Interviewer: The target is a bacterial corrinoid adenosyltransferase: MRLVKVYTKTGDKGTTGLADGSRVSKDDLRLESYGTIDELNSIIGICRQNINTIPAKEQKLLDSWLIAIQNDLFNLGSDLATPLSARWDNMITISEIDVKQLEKIIDYCQNQLPPLHEFVLPGGTLLNSYLHLARTVCRRAERLTVTLSKEKEINLNIIPFINRLSDLLFILSRWVQIIINKNEVTWNKNRGVRELNNISD

The starting minibinder is: MSESDRRSKEKVAELIARIFENLEERLEEAGLSEEEAREIAREALREFLRRYPSFEPEQLNAIVYQAALQADEIFDRVERLLR

Predicted structure:
Amino acid sequence: MRLVKVYTKTGDKGTTGLADGSRVSKDDLRLESYGTIDELNSIIGICRQNINTIPAKEQKLLDSWLIAIQNDLFNLGSDLATPLSARWDNMITISEIDVKQLEKIIDYCQNQLPPLHEFVLPGGTLLNSYLHLARTVCRRAERLTVTLSKEKEINLNIIPFINRLSDLLFILSRWVQIIINKNEVTWNKNRGVRELNNISD
Amino acid sequence: MSESDRRSKEKVAELIARIFENLEERLEEAGLSEEEAREIAREALREFLRRYPSFEPEQLNAIVYQAALQADEIFDRVERLLR
Repeated sequence: MRLVKVYTKTGDKGTTGLADGSRVSKDDLRLESYGTIDELNSIIGICRQNINTIPAKEQKLLDSWLIAIQNDLFNLGSDLATPLSARWDNMITISEIDVKQLEKIIDYCQNQLPPLHEFVLPGGTLLNSYLHLARTVCRRAERLTVTLSKEKEINLNIIPFINRLSDLLFILSRWVQIIINKNEVTWNKNRGVRELNNISD
Repeated sequence: MSESDRRSKEKVAELIARIFENLEERLEEAGLSEEEAREIAREALREFLRRYPSFEPEQLNAIVYQAALQADEIFDRVERLLR
């Protein structure tokens, strides 16, 4: 039976010493990296479906930023899927200019934000919640890509772009609340479930 | 078509073929016979090329990314059936 042979192990494809005897291929890390970028792009698409909760001027601005980011993520996905030796002429790749543009958006939004003195929780609006989800998936994509970069040579601008994008998504989550005059939801150590008293015996 | 565009199309075709060769290898490692894995990967490549019959220069990034994602989807679907 083929199923009995499932645990046969072969060559080192960039994984060694896993305690349970399983193997993790370098090709699996590459696939997980651009697969997670695809997931992130889908979540940004959801964010764009929720922009109608902010004023019209800011809707146009945010949508223009998010659609540009979605296009960059497509190019980033193809960049990750393409070994450096297999690049073609005029291939669009992630560059320092892209990172600097993310920084410009961050600075623009950050100049409108009050100082943050507390930890925030996702929530308050669907747009805020999905921007936070995008941020956490972006962080996962960064971790996978960092691990990949230790095994394979990749475009040096990819990790700075993903890292900066997670910063931008956090700033956007705050910005979209401020422009509708809503406070962010904040964490408090004393608001856990042990403090609930709304269930009678 | 410019010479640069022809070289780019050739490189992308090579990359697409390599993506589906990697799918074949992954399927074998997951437990399929060499013949079964080859047949699935070859059919997947055939269907991909039917959907994208020409590699227009402005589409190359998207075509490569789609090939990578579709190969992964096929692997996931087959792996699920083997469980």

Every structure and outcome here is a computed prediction rather than a measurement.

What does the binder change V12L+L15I+L32I+D72F do?

Designer: It scores below the starting design, which remains the template, our best so far. On binder helix 1, V12 rests against target W88 and L15 against target T82. Reshaping these hydrophobic side chains may spoil their fit, but the variant has no reliable pose, and the changes cannot be separated.

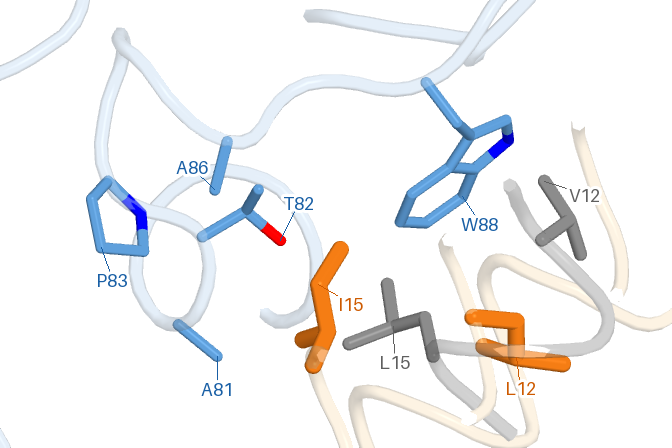
Binder L15I and V12L near target T82 and W88, with old side chains gray, new ones orange and target residues blue. Dashes in these pictures mark polar contacts in a single prediction; a bond that most other predictions lack is treated as absent in the text.

Interviewer: What about V64L?

Designer: That scores below the template. V64, on binder helix 3, also meets target W88. Leucine is just one carbon larger, so space may be tight here, though its placement is uncertain.

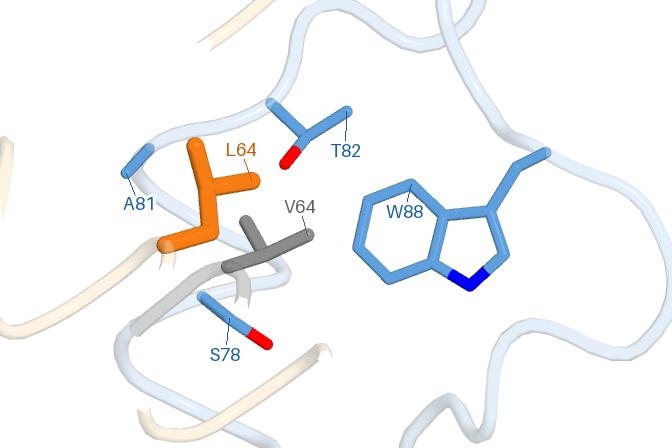
Binder V64L near target S78, A81, T82 and W88.

Interviewer: And N22H+E29K+A68V+L69E?

Designer: The score falls below the template's. Binder A68 and L69 lie against target Y34, with L69 also reaching target D38. Glutamate could repel that aspartate and valine could crowd the tyrosine, but no dependable pose confirms either idea.

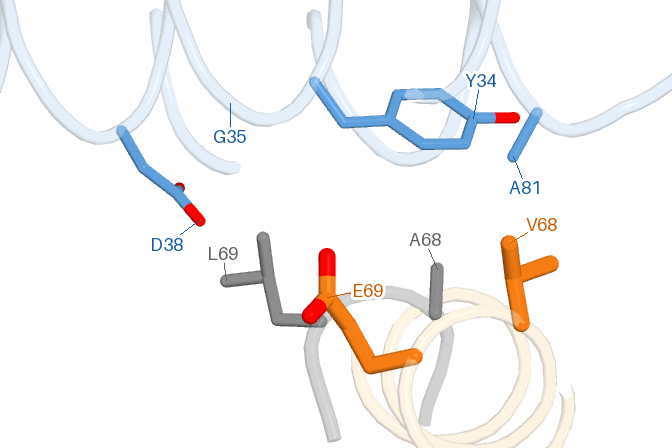
Binder L69E and A68V near target Y34, G35 and D38.

Interviewer: How does Q66L fare?

Designer: It scores about level with the template and is not kept. Binder Q66 only grazes target F74. Leucine could suit that aromatic neighbor, but its contacts are unresolved.

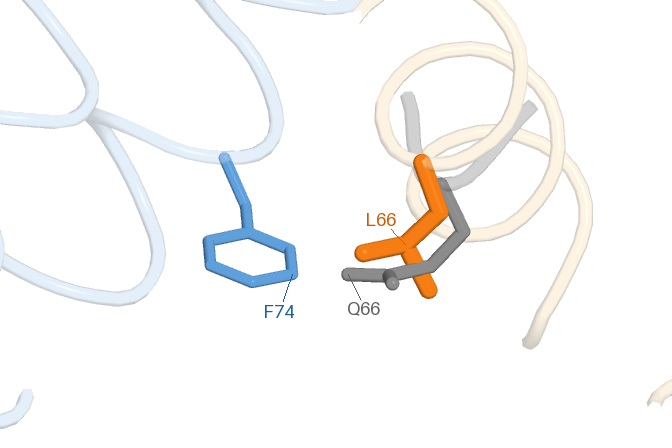
Binder Q66L beside target F74.

Interviewer: What happens with S8Y+N22E+L69Y+D72V?

Designer: This step scores below the template. Binder S8 sits against target W88 and hydrogen-bonds to the backbone of target D89. Tyrosine may be too bulky there, or in place of binder L69, though the modeled complex is too uncertain to say.

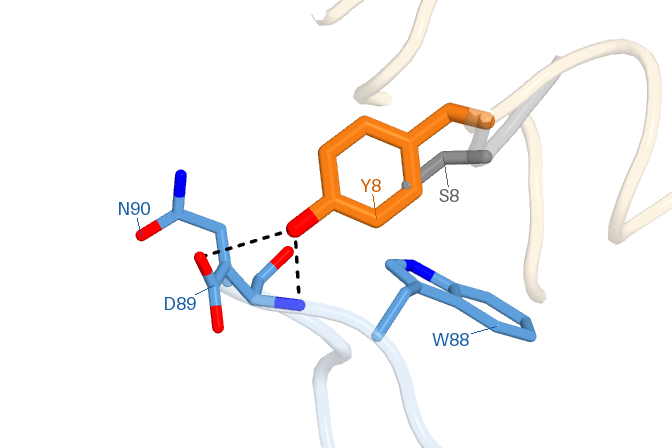
Binder S8Y near target W88, D89 and N90.

Interviewer: And E3A+A44G+N61Q+A68L?

Designer: It comes in below the template. Binder N61 hydrogen-bonds to target S78 and the backbone of target I92. The longer glutamine might misalign those bonds, while glycine could loosen binder helix 2. Without a trustworthy pose, both remain guesses.

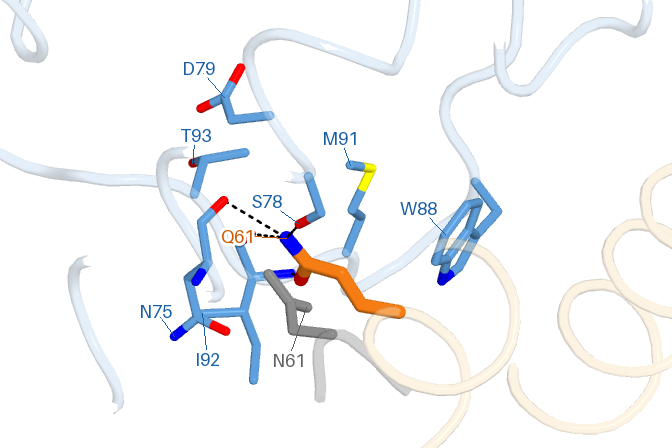
Binder N61Q near target N75, S78 and I92.

Interviewer: What does S4R do?

Designer: The score is essentially unchanged, so the template stays. Near the start of binder helix 1, serine's hydrogen bond to target D89 gives way to arginine packing against it, and the pose shifts. The exchange appears roughly even.

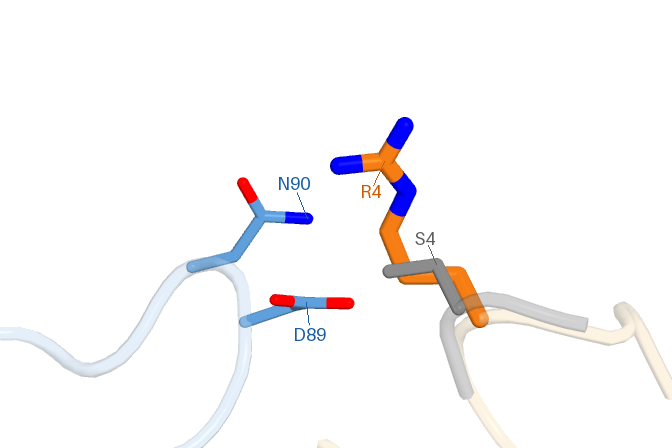
Binder S4R near target D89 and N90.

Interviewer: How about K9R+L60Y+A68L?

Designer: That lands below the template. Binder L60 touches target W88, and binder A68 touches target Y34. The variant cannot be placed reliably. Each step enlarging A68 has lost ground, suggesting limited room, but always alongside other changes.

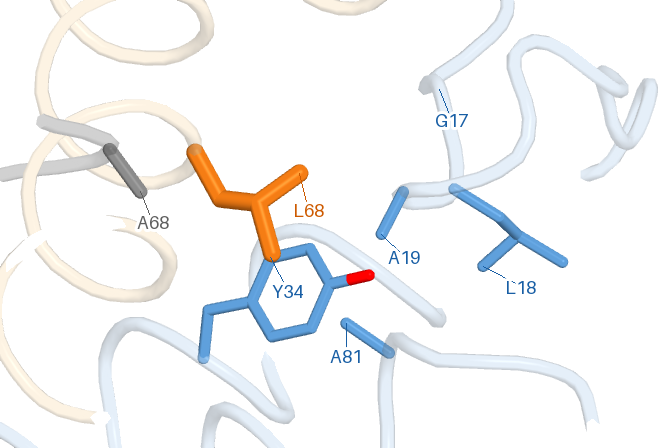
Binder A68L near target L18, Y34 and A81.

Interviewer: And D72K?

Designer: It scores far above the template and replaces it. On binder helix 3, aspartate only brushes target L31, whereas lysine lies along target L31, E32 and G35 and forms a salt bridge with E32. Its long hydrocarbon stem and positive tip probably suit this partly hydrophobic, partly acidic patch. Elsewhere, binder E47 gains contact with target M1. Binder N61 adds a hydrogen bond to target N75 and now bonds to target S78 through its own backbone.

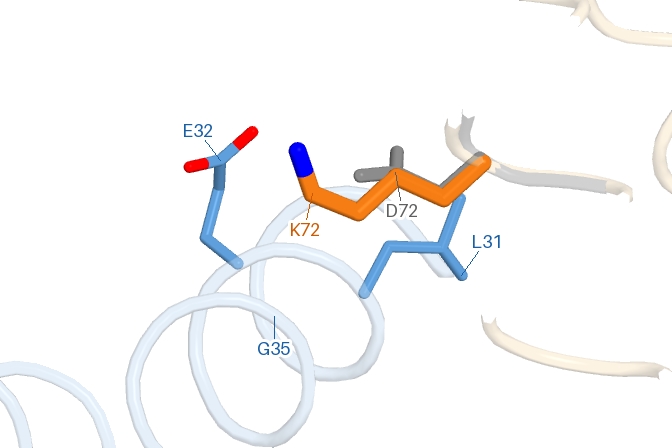
Binder D72K near target L31, E32 and G35, with the old binder laid onto the new pose.

Interviewer: What comes of E10R+Y65F+F75N?

Designer: This scores above the template, and all three changes carry forward. Binder position 65 loses tyrosine's hydrogen bonds to the target backbone at Y34 and D38, but phenylalanine nestles among target Y34, D38, F74, G77 and S78. The hydroxyl therefore seems dispensable. Binder R10 has no steady target contact, binder N75 skims target L31, and the backbone of binder E29 gains a hydrogen bond to target R23. No single change can take the credit.

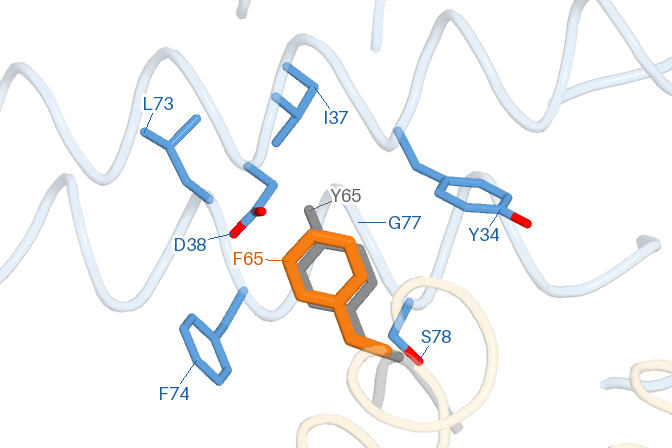
Binder Y65F among target Y34, D38, F74, G77 and S78.

Interviewer: And D5E+N22S+F65W?

Designer: It scores below the template. Tryptophan touches the same target residues as phenylalanine, but binder N61 rearranges its contacts around target S78, and binder E29 loses its bond to target R23. The larger ring may nudge its neighbors. However, N22S also removes a faint contact with target D27, so the cause is unclear.

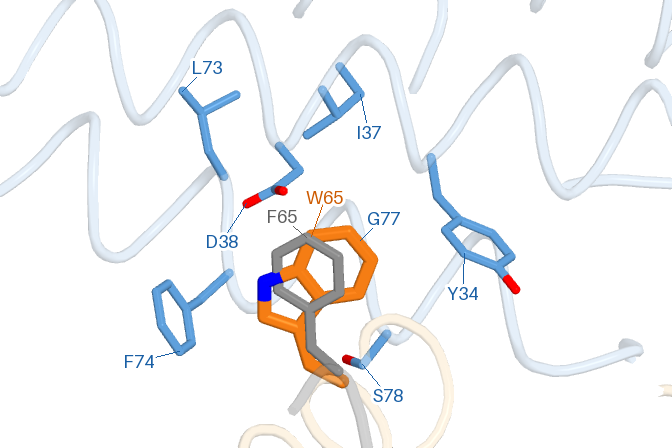
Binder F65W among target Y34, D38, F74 and S78.

Interviewer: What about E29R+E39F+K72H?

Designer: The result is far below the template. Binder R29 gains a salt bridge with target D28 and a hydrogen bond to target S25, while binder F39 finds no steady partner. Histidine at binder position 72 loses target Y34 and E32, including the salt bridge, and binder E25 approaches the similarly charged target D27. Those costs plausibly outweigh the new bonds.

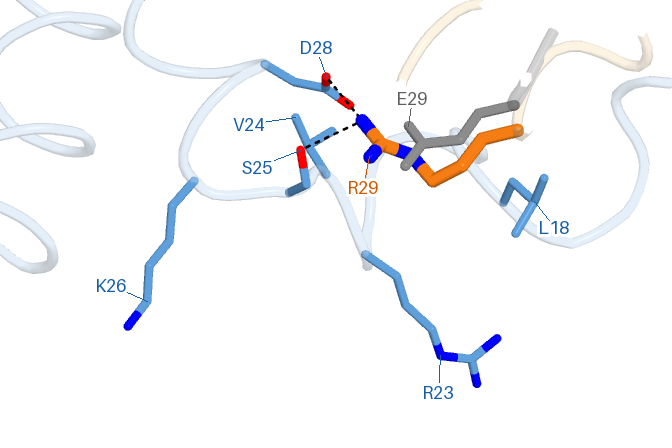
Binder E29R near target R23, S25 and D28.

Interviewer: How does K11E+A62Y+L69M+K72L do?

Designer: It drops far below the template, and the pose shifts. Binder K11 hydrogen-bonds to the target backbone at S85 and R87; glutamate loses those bonds and puts negative charge near target D89. Binder L72 retains only target L31, while binder Y62 and M69 keep their predecessors' partners. Losing the lysines beside acidic target residues is the likeliest explanation, though neither loss is isolated.

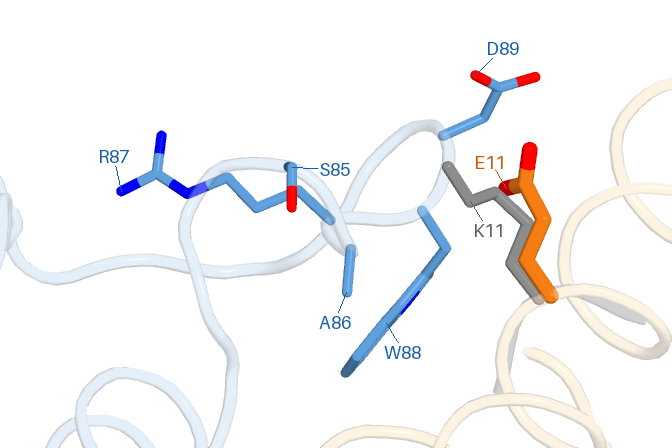
Binder K11E near target S85, R87, W88 and D89.

Interviewer: And S4R+S8N+Q66L+E79K?

Designer: This combination scores above the template and takes its place. Binder N8 keeps serine's contacts and adds packing against target D89, where binder R4 again trades a hydrogen bond for packing. Binder L66 settles against target F74, and binder K79 just reaches target D28. The pose shifts, and binder K11 loses some of its hold on target S85, A86 and R87. S4R and Q66L were each neutral on the starting design, so the gain could come from the other changes or from the combination.

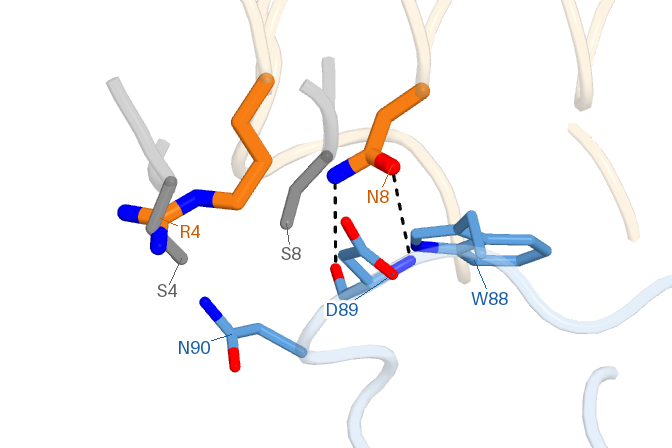
Binder S8N and S4R near target W88, D89 and N90.

Interviewer: What does F65S do?

Designer: It scores far below the template. Of the ring's target partners, serine keeps only F74. The pose moves, binder N61 loses hydrogen bonds to target N75 and S78, and binder K72 leaves target Y34. This lone change suggests that the ring both fills a hollow and steadies the rest of helix 3.

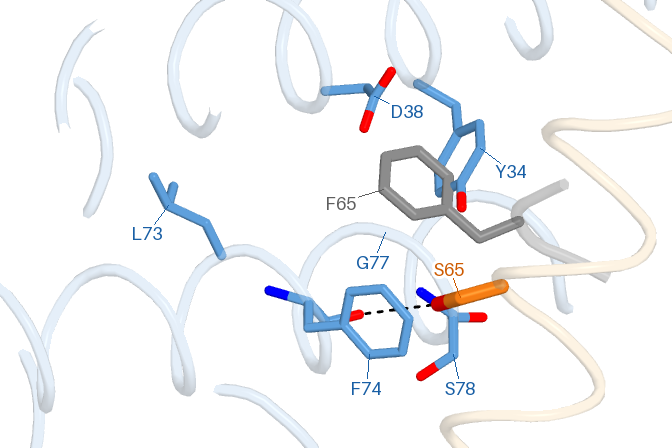
Binder F65S among target Y34, D38, F74 and S78.

Interviewer: How about F65Y+K72S+N75H+L81A?

Designer: That falls far below the template, with a shifted pose. Binder Y65 regains its hydrogen bonds to the target backbone but no longer packs against target Y34 or D38. Binder S72 touches only target L31, bonding to its backbone. Binder H75 keeps contact with that leucine, and binder A81 is peripheral. Since tyrosine was present when D72K made its large gain, losing lysine's reach is a plausible cause, though unproven.

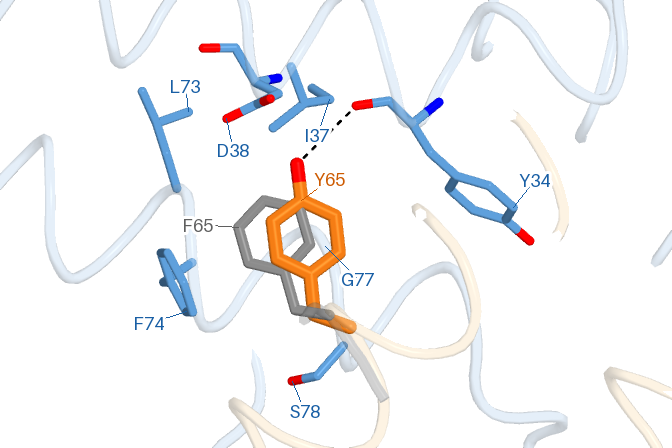
Binder F65Y among target Y34, D38, F74 and S78.

Interviewer: And S54N?

Designer: It scores on a par with the template and is not kept. Neither side chain at this binder loop position makes steady contact with the target, which fits the lack of effect.

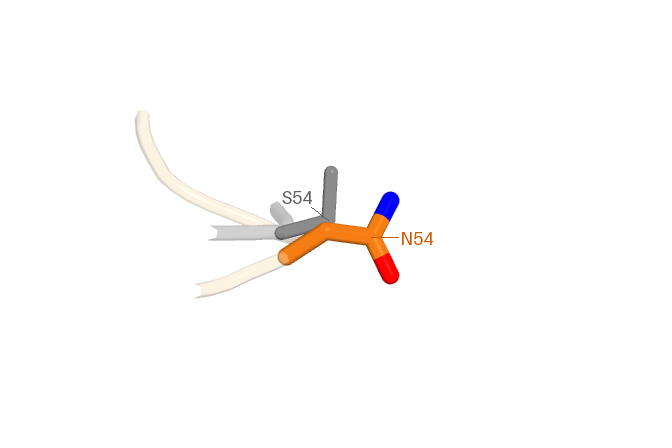
Binder S54N, with the old binder laid onto the new pose and no target residue close enough to draw.

Interviewer: Which design is best overall?

Designer: The one carrying S4R+S8N+E10R+Y65F+Q66L+D72K+F75N+E79K. It scores far above the start and has a confidently predicted interface. Its sequence is: MSERDRRNKRKVAELIARIFENLEERLEEAGLSEEEAREIAREALREFLRRYPSFEPEQLNAIVFLAALQAKEINDRVKRLLR

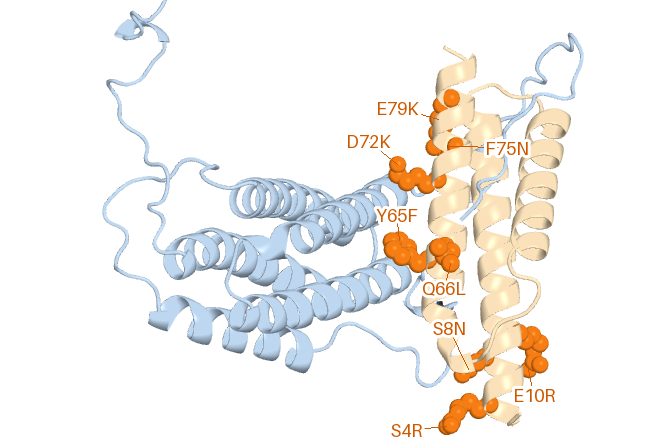
The whole final complex, with the target pale blue, the binder pale orange and side chains that differ from the start as orange spheres.

Interviewer: What does this target want from a binder?

Designer: On binder helix 3, the predictions favor phenylalanine at 65, between target Y34 and F74, and lysine at 72, along target L31, E32, Y34 and G35. Single changes support both. The lysine's salt bridge is absent from the final model, so its reach may matter as well as its charge. Nearby, binder N61 supplies hydrogen bonds, while binder L66 and L69 cover target F74 and Y34 respectively.

Around target W88, the favored design keeps binder V12, L60 and V64 as a hydrophobic cradle, with binder L15 against target T82. Positive or polar side chains at binder positions 4, 7, 8 and 11 meet the target loop carrying D89, and binder R26 pairs with target D28.

The predictions argue against shrinking binder position 65 to serine, enlarging 64 to leucine or leaving aspartate at 72. More tentatively, because the changes came in groups, they disfavor extra bulk at binder position 68, tryptophan at 65, uncharged replacements at 72, and acidic side chains at 11 or 69, where the target already presents negative charge.